Interviewer: The target is an SGNH/GDSL hydrolase family protein from an unclassified Clostridium: MTVENKGCGGAFSYQINKYLDTLISSDDNLVFVLMGLNDRKRKNGMGELKANCECVVDQLIRKGKMVVLLTPTPSVHSNEYYPNRIYHTDEVVGILRDIADSKNFLLVDNYKYITEHLAKNQLVIDDVIYGEGCINDGLHPSDYVQKLIFQNLIETLQI

The starting nanobody, numbered sequentially along its chain: QVQLQESGGGLVQAGGSLRLSCAASGTSSSIIGMGWYRQAPGKERELVAGIFETGGTQYADSVKGRFTISRDNAKNTVYLQMNSLKPEDTAVYYCAVYMFRRDDPPEPDEYWGQGTQVTVSS

Folding the sequences together gives this model.
Amino acid sequence: MTVENKGCGGAFSYQINKYLDTLISSDDNLVFVLMGLNDRKRKNGMGELKANCECVVDQLIRKGKMVVLLTPTPSVHSNEYYPNRIYHTDEVVGILRDIADSKNFLLVDNYKYITEHLAKNQLVIDDVIYGEGCINDGLHPSDYVQKLIFQNLIETLQI
Amino acid sequence: QVQLQESGGGLVQAGGSLRLSCAASGTSSSIIGMGWYRQAPGKERELVAGIFETGGTQYADSVKGRFTISRDNAKNTVYLQMNSLKPEDTAVYYCAVYMFRRDDPPEPDEYWGQGTQVTVSS
Repeated sequence: MTVENKGCGGAFSYQINKYLDTLISSDDNLVFVLMGLNDRKRKNGMGELKANCECVVDQLIRKGKMVVLLTPTPSVHSNEYYPNRIYHTDEVVGILRDIADSKNFLLVDNYKYITEHLAKNQLVIDDVIYGEGCINDGLHPSDYVQKLIFQNLIETLQI
Repeated sequence: QVQLQESGGGLVQAGGSLRLSCAASGTSSSIIGMGWYRQAPGKERELVAGIFETGGTQYADSVKGRFTISRDNAKNTVYLQMNSLKPEDTAVYYCAVYMFRRDDPPEPDEYWGQGTQVTVSS
């Protein structure tokens, strides 16, 4: 079971924090957490992301959940450099990595895995993805990217 | 068929220690992690401690510094060392295993033990 941030027109980290009780059911026992792509638009977005993500994961632990953090897929070029982006995806990734390390959480680092895989095959994310940089959006944008996400999950969990 | 066997529960005086064990059998692969949960009468089940296949651990605030989760990969067994026990630790303790089934696509699944009673008397 997962808490998903659909990112690309969806929730900021402060909204996820504010409405966490409505996003999580008592039946969720293992939670995958991804947030932060929209925070690239906010003036203090990386400070807010750090504070809100830490607060969200601490609340999930208090609610009796096991927590796994994820980093997003790389963003297509046009999204990454759209004019309202104050920050870039690699800064979001850095915040999420730091939180996982400091709290000793398991991290599924999709950004690293997919970027390295694409580079080995002389591809960029624009070649293989449709839509936003959200990993688990509801339309299943690309079978190629989905397979990479699942492969990284399997390897990271050592399963 | 995955099966979980908890052991190590019982009655102990406040300030004492217990060690719970949970042995998983029937697993072929694909364990994400294992965890200990507890439920006292009239309360919701809560995570006590969890451990991932990779060794990362997570604890409820109420048990940090007193309880330690550990794992023996060779035996597919998870342990919960419970020190400085308090009456409020009294509960049925359950072991859980989280795994992906090897379907196409893989699907997450969870399995639970039958529970072991821990009673801490004052």

Designer: All structures and binding changes here are a computational model's predictions, not measurements.

Interviewer: Binder T57 grazes target N104, and F100 rests on target L153 and I159. Would T57R+F100G bind better or worse than the start?

Designer: Worse, the model predicts. It cannot place this mutant reliably, so no contacts explain the loss.

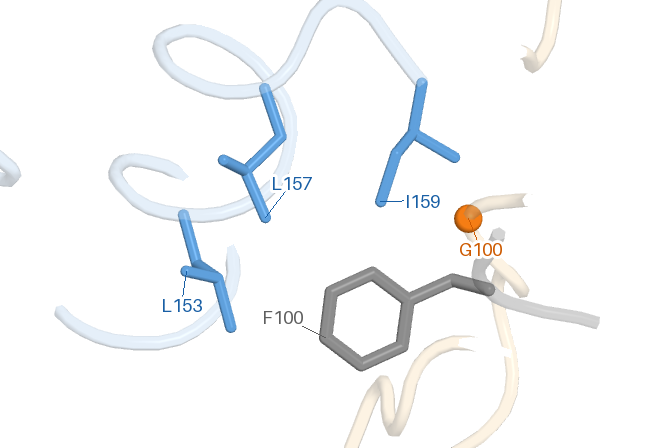
F100G near target L153, L157 and I159, with the old side chain gray, the new orange and target residues blue. Here and below, any dashes link polar atoms that lie close in one sampled model; a bond that most other predictions lack is treated as absent in the text.

Interviewer: Binder I31 skims target L157 and I159, while F52 lies against target L30, M66, V68 and L106. Does I31L+F52P tighten or loosen the complex?

Designer: It greatly loosens the modelled complex, leaving no dependable pose. Proline may sacrifice aromatic packing and distort CDR2, though its effect isn't isolated.

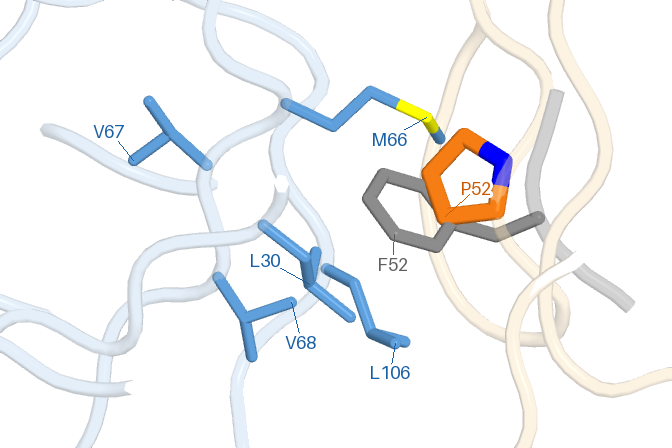
F52P, overlaid on the earlier pose, beside target L30, M66, V68 and L106.

Interviewer: Binder T54 meets target L106 and Q158, F100 meets target L153 and I159, and P106 has no stable partner. What's the verdict on T54P+F100A+P106F?

Designer: Favorable: much stronger predicted binding, making this the incumbent. In CDR3, F106 nestles among target F32, L70, I149, F150 and L153, with a backbone hydrogen bond to M1. P54 meets target L157 and Q158; A100 hardly reaches I159. Filling that hydrophobic patch plausibly helps, but the mutations share the credit.

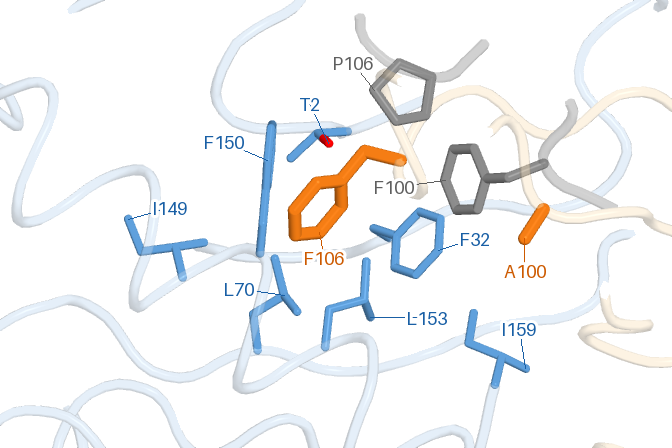
P106F+F100A near target F32, L70, F150, L153 and I159, with the old binder overlaid on the new pose.

Interviewer: Binder G50 grazes target M66, Y98 covers target N29, L30 and M66, and F106 occupies that patch. Would G50S+Y98A+F106M bind better or worse?

Designer: Far worse than the incumbent, by prediction. S50 settles against target M66, but A98 only brushes L30, and M106 gains target T2 while losing I149 and F150. Removing both rings probably leaves hydrophobic surface poorly covered.

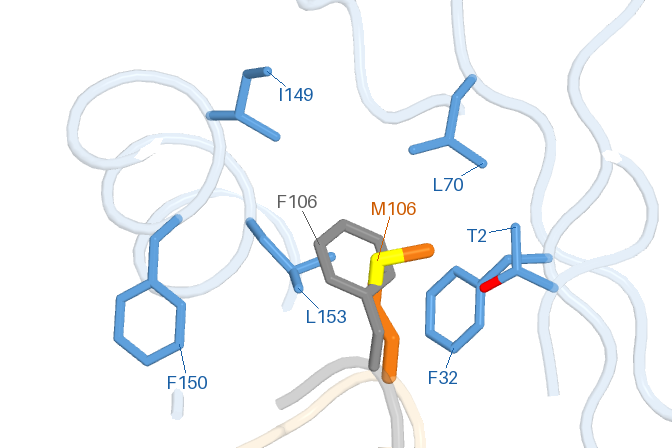
F106M among target T2, F32, L70, I149, F150 and L153.

Interviewer: Binder S30 touches target I159, and P54 touches target L157 and Q158. Does S30L+P54F tighten or loosen things?

Designer: It loosens the predicted complex considerably. L30 keeps target I159, F54 trades target L157 for L106, and neighboring binder E53 loses its packing. Perhaps compact proline suits this CDR2 turn better than a bulky ring.

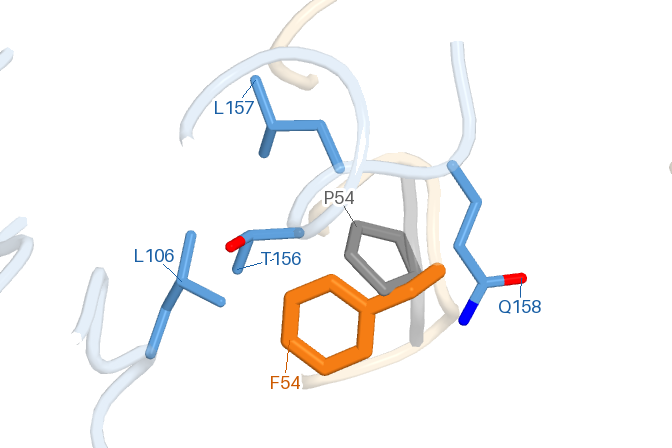
P54F beside target L106, T156, L157 and Q158.

Interviewer: Binder I32 leans on target L157, and F52 on the target patch around M66. What's the verdict on I32T+F52W?

Designer: Unfavorable: much weaker computed binding. Both keep their partners, and W52 even adds target L157, so the contacts don't explain it. Tryptophan may crowd the site, or polar threonine may suit leucine poorly.

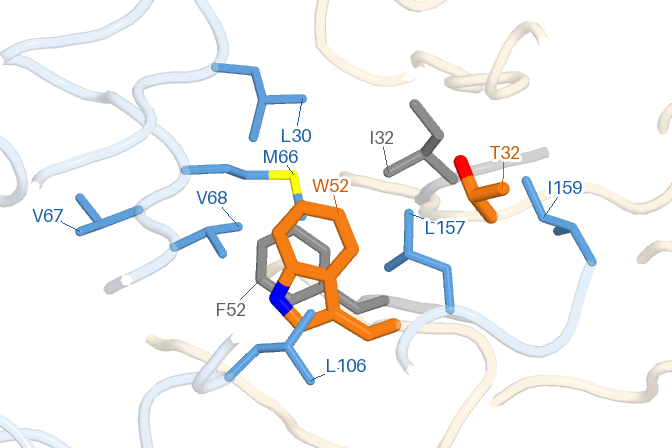
I32T+F52W near target L30, M66, V68, L106 and L157.

Interviewer: In CDR2, T57 and Y59 scarcely reach target N104 and I61, respectively. Would T57F+Y59S bind better or worse?

Designer: Worse, in the model. F57 lies against target N104 and hydrogen-bonds to it through the backbone, while S59 stays peripheral. Binder E53 loses its packing, and removing tyrosine might deprive CDR2 of support.

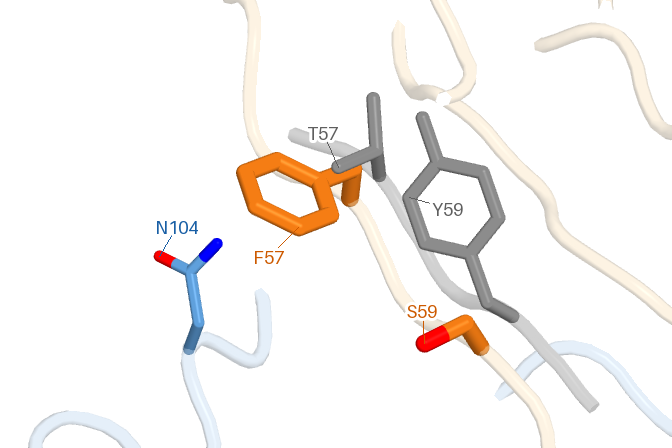
T57F+Y59S with target N104.

Interviewer: Binder M34 brushes target M66, which Y98 covers along with N29 and L30. Does M34S+Y98R tighten or loosen the complex?

Designer: It loosens the modelled complex sharply, with no trustworthy pose. Arginine may be unwelcome on that largely hydrophobic surface, and serine could undermine the nanobody's core.

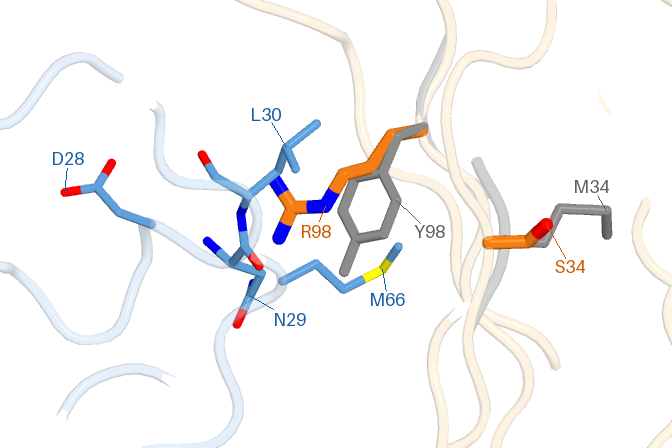
M34S+Y98R, overlaid on the earlier pose, near target D28, N29, L30 and M66.

Interviewer: In CDR3, A100 skims target I159 and E107 skims target M1. What's the verdict on A100T+E107D?

Designer: Indifferent: no real predicted change, so the incumbent stays. T100 engages target I159 more fully, while D107 keeps the charge and marginal contact. Both positions seem to tolerate modest changes.

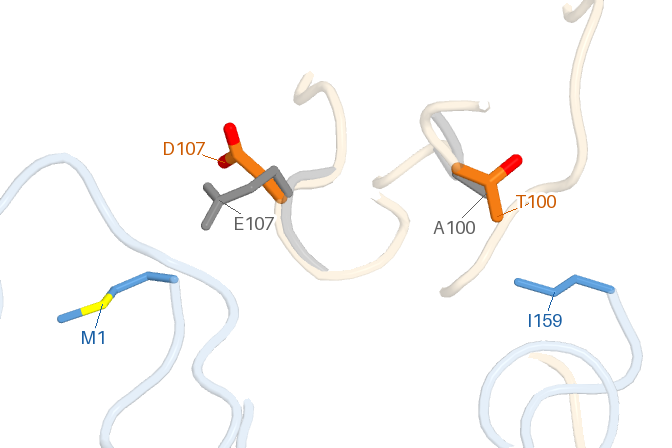
A100T+E107D with target M1 and I159.

Interviewer: Binder Q58 touches target I61, V67 and F105, hydrogen-bonding to V67's backbone; F106 fills the target patch around F32. Would Q58Y+F106R bind better or worse?

Designer: Far worse, the prediction says. Y58 preserves those contacts and adds target M66, but R106 loses target L70, I149 and F150. A charge in that oily patch is the likelier problem.

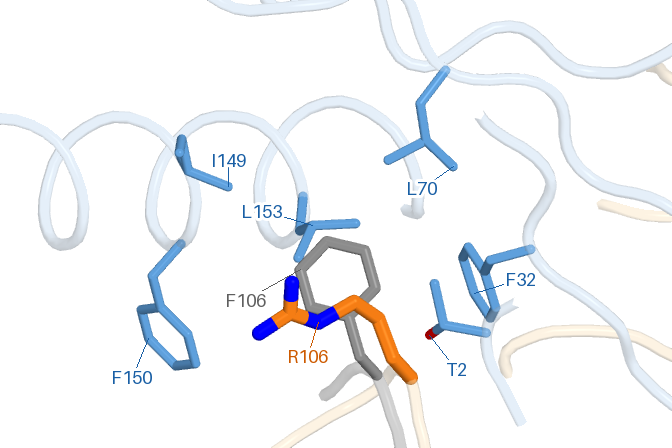
F106R among target F32, L70, I149, F150 and L153.

Interviewer: Binder I51 and E107 only graze target M66 and M1, respectively. Does I51Y+E107S tighten or loosen things?

Designer: It greatly loosens the computed complex. Y51 remains marginal, S107 has no lasting contact, and binder S30 and E53 lose packing. Position 51 usually faces inward, so tyrosine may disturb the fold.

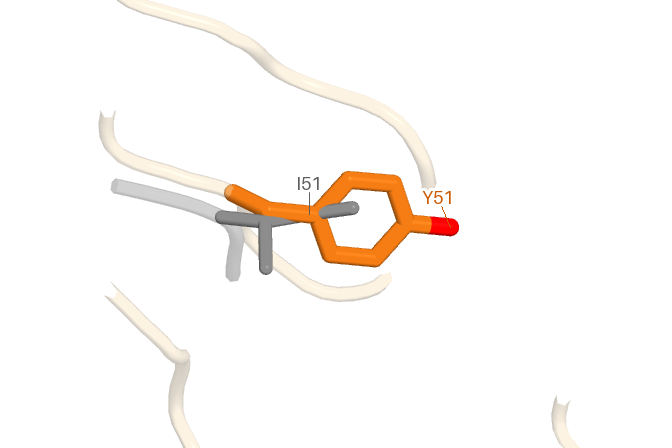
I51Y, with no target residue near enough to draw.

Interviewer: In CDR3, D104 brushes target F150 and P108 brushes target L30. What's the verdict on D104N+P108V?

Designer: Favorable: stronger predicted binding, and both carry forward. Binder N104 rests on target F150, and V108 on target L30 and F32. Shedding a charge beside an aromatic ring and extending hydrophobic contact could each contribute.

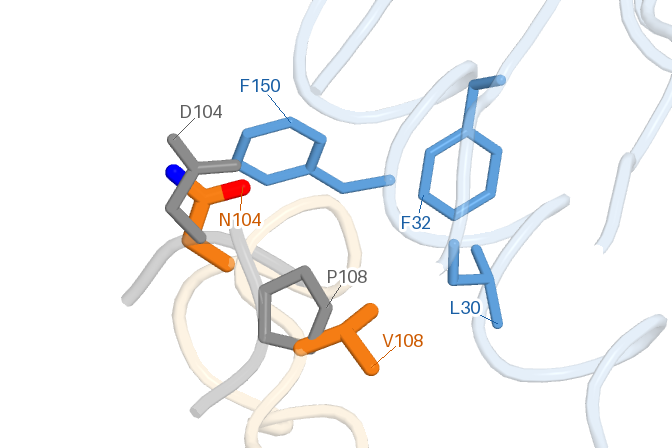
D104N+P108V beside target L30, F32 and F150.

Interviewer: Binder E53 touches target Q158, and Y98 still covers target N29, L30 and M66. Would E53K+Y98F bind better or worse?

Designer: Better, by prediction, so it becomes the incumbent. K53 adds a hydrogen bond to target Q158's backbone, which lysine can donate and glutamate normally cannot. F98 keeps the same partners, suggesting the hydroxyl is dispensable. Framework Y37 also gains a hydrogen bond to target G64, although binder E110 approaches the like-charged target D28.

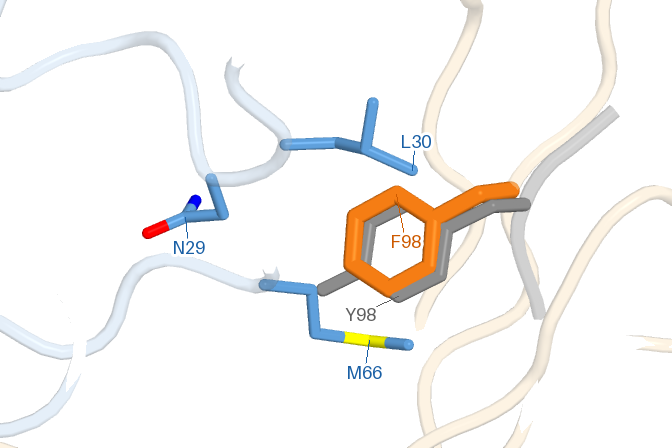
Y98F against target N29, L30 and M66.

Interviewer: Binder S30 now just skims target I159, while binder N104 rests on target F150. Does S30P+N104S tighten or loosen the complex?

Designer: It loosens the modelled complex. P30 reaches target I154 and Q158, but S104 leaves F150 and merely grazes target Q146. The binder shifts, and lost framework contacts with target G64 and I61 may outweigh the gains.

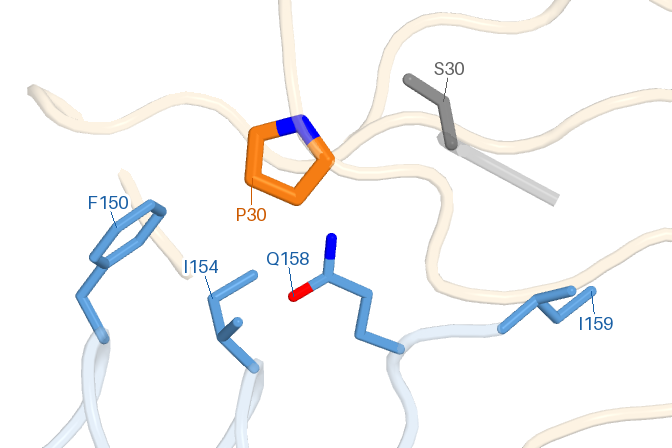
S30P near target F150, I154, Q158 and I159.

Interviewer: Binder R102 lies against target I159 and hydrogen-bonds to its backbone, while binder N104 meets target F150. What's the verdict on R102V+N104M?

Designer: Unfavorable: weaker binding is expected. V102 moves to target F150, M104 finds no stable partner, and the pose shifts, again shedding framework contacts. The original polar pair may help position CDR3.

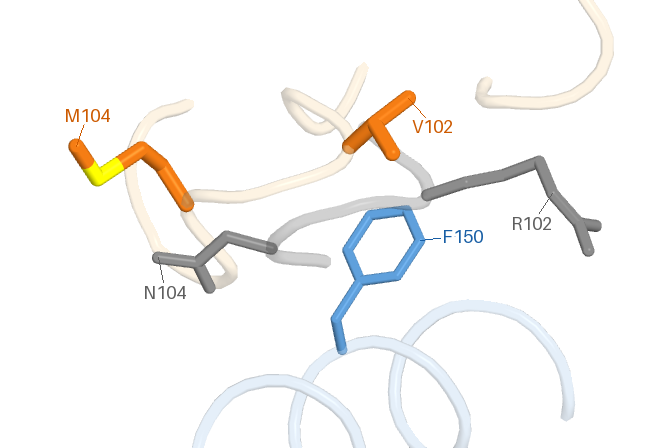
R102V+N104M near target F150, with the old binder overlaid on the new pose.

Interviewer: Binder K53 hydrogen-bonds to target Q158's backbone, and T57 to target N104 through both backbone and side chain. Would K53H+T57F bind better or worse?

Designer: Neither; the prediction is about the same, and the incumbent stays. H53 hydrogen-bonds to target Q158, while F57 keeps the backbone bond and swaps the other for packing, apparently an even trade. That casts suspicion on Y59S in the earlier T57F mutant, though the backgrounds differ.

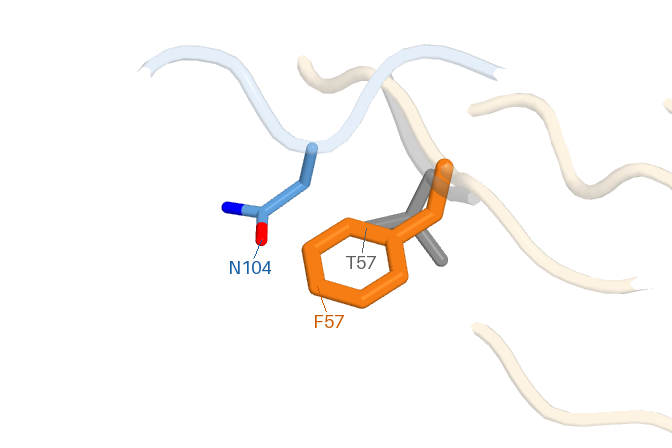
T57F beside target N104.

Interviewer: Which design comes out best overall?

Designer: The one carrying E53K+T54P+Y98F+F100A+D104N+P106F+P108V, with a confidently modelled interface and far stronger predicted binding than the start: QVQLQESGGGLVQAGGSLRLSCAASGTSSSIIGMGWYRQAPGKERELVAGIFKPGGTQYADSVKGRFTISRDNAKNTVYLQMNSLKPEDTAVYYCAVFMARRDNPFEVDEYWGQGTQVTVSS

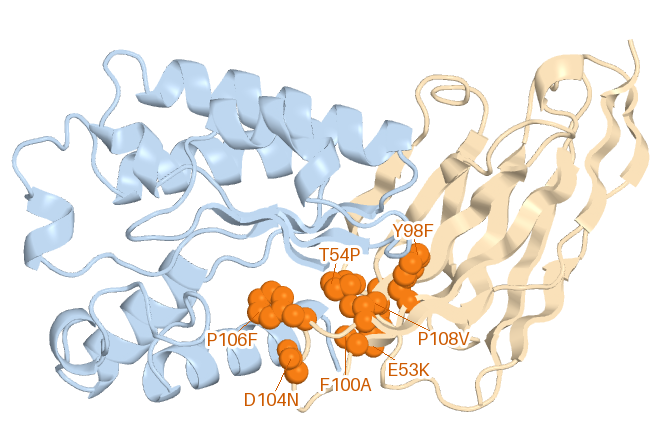
The whole final complex, target pale blue and binder pale orange, with side chains that differ from the start as orange spheres.

Interviewer: What does this target want from a binder?

Designer: The predictions favor well-fitted hydrophobic coverage, although mutations come in groups, so individual roles are inferred. That means phenylalanine at binder 106 for the target patch around F32, L70 and F150, and phenylalanine at 52 plus an aromatic ring at 98 for target L30 and M66. Compact nonpolar binder residues I32, P54, P105 and V108 extend that surface, while position 100 can be small.

Around it, they favor hydrogen bonds to the target's backbone from binder Y37, K53, T57, Q58 and R102, and a neutral asparagine at binder 104. They disfavor mutants that replace the central rings with smaller, flexible or charged side chains, add bulk at 51, 52 or 54, or gain loop contacts by pulling the framework away from the target.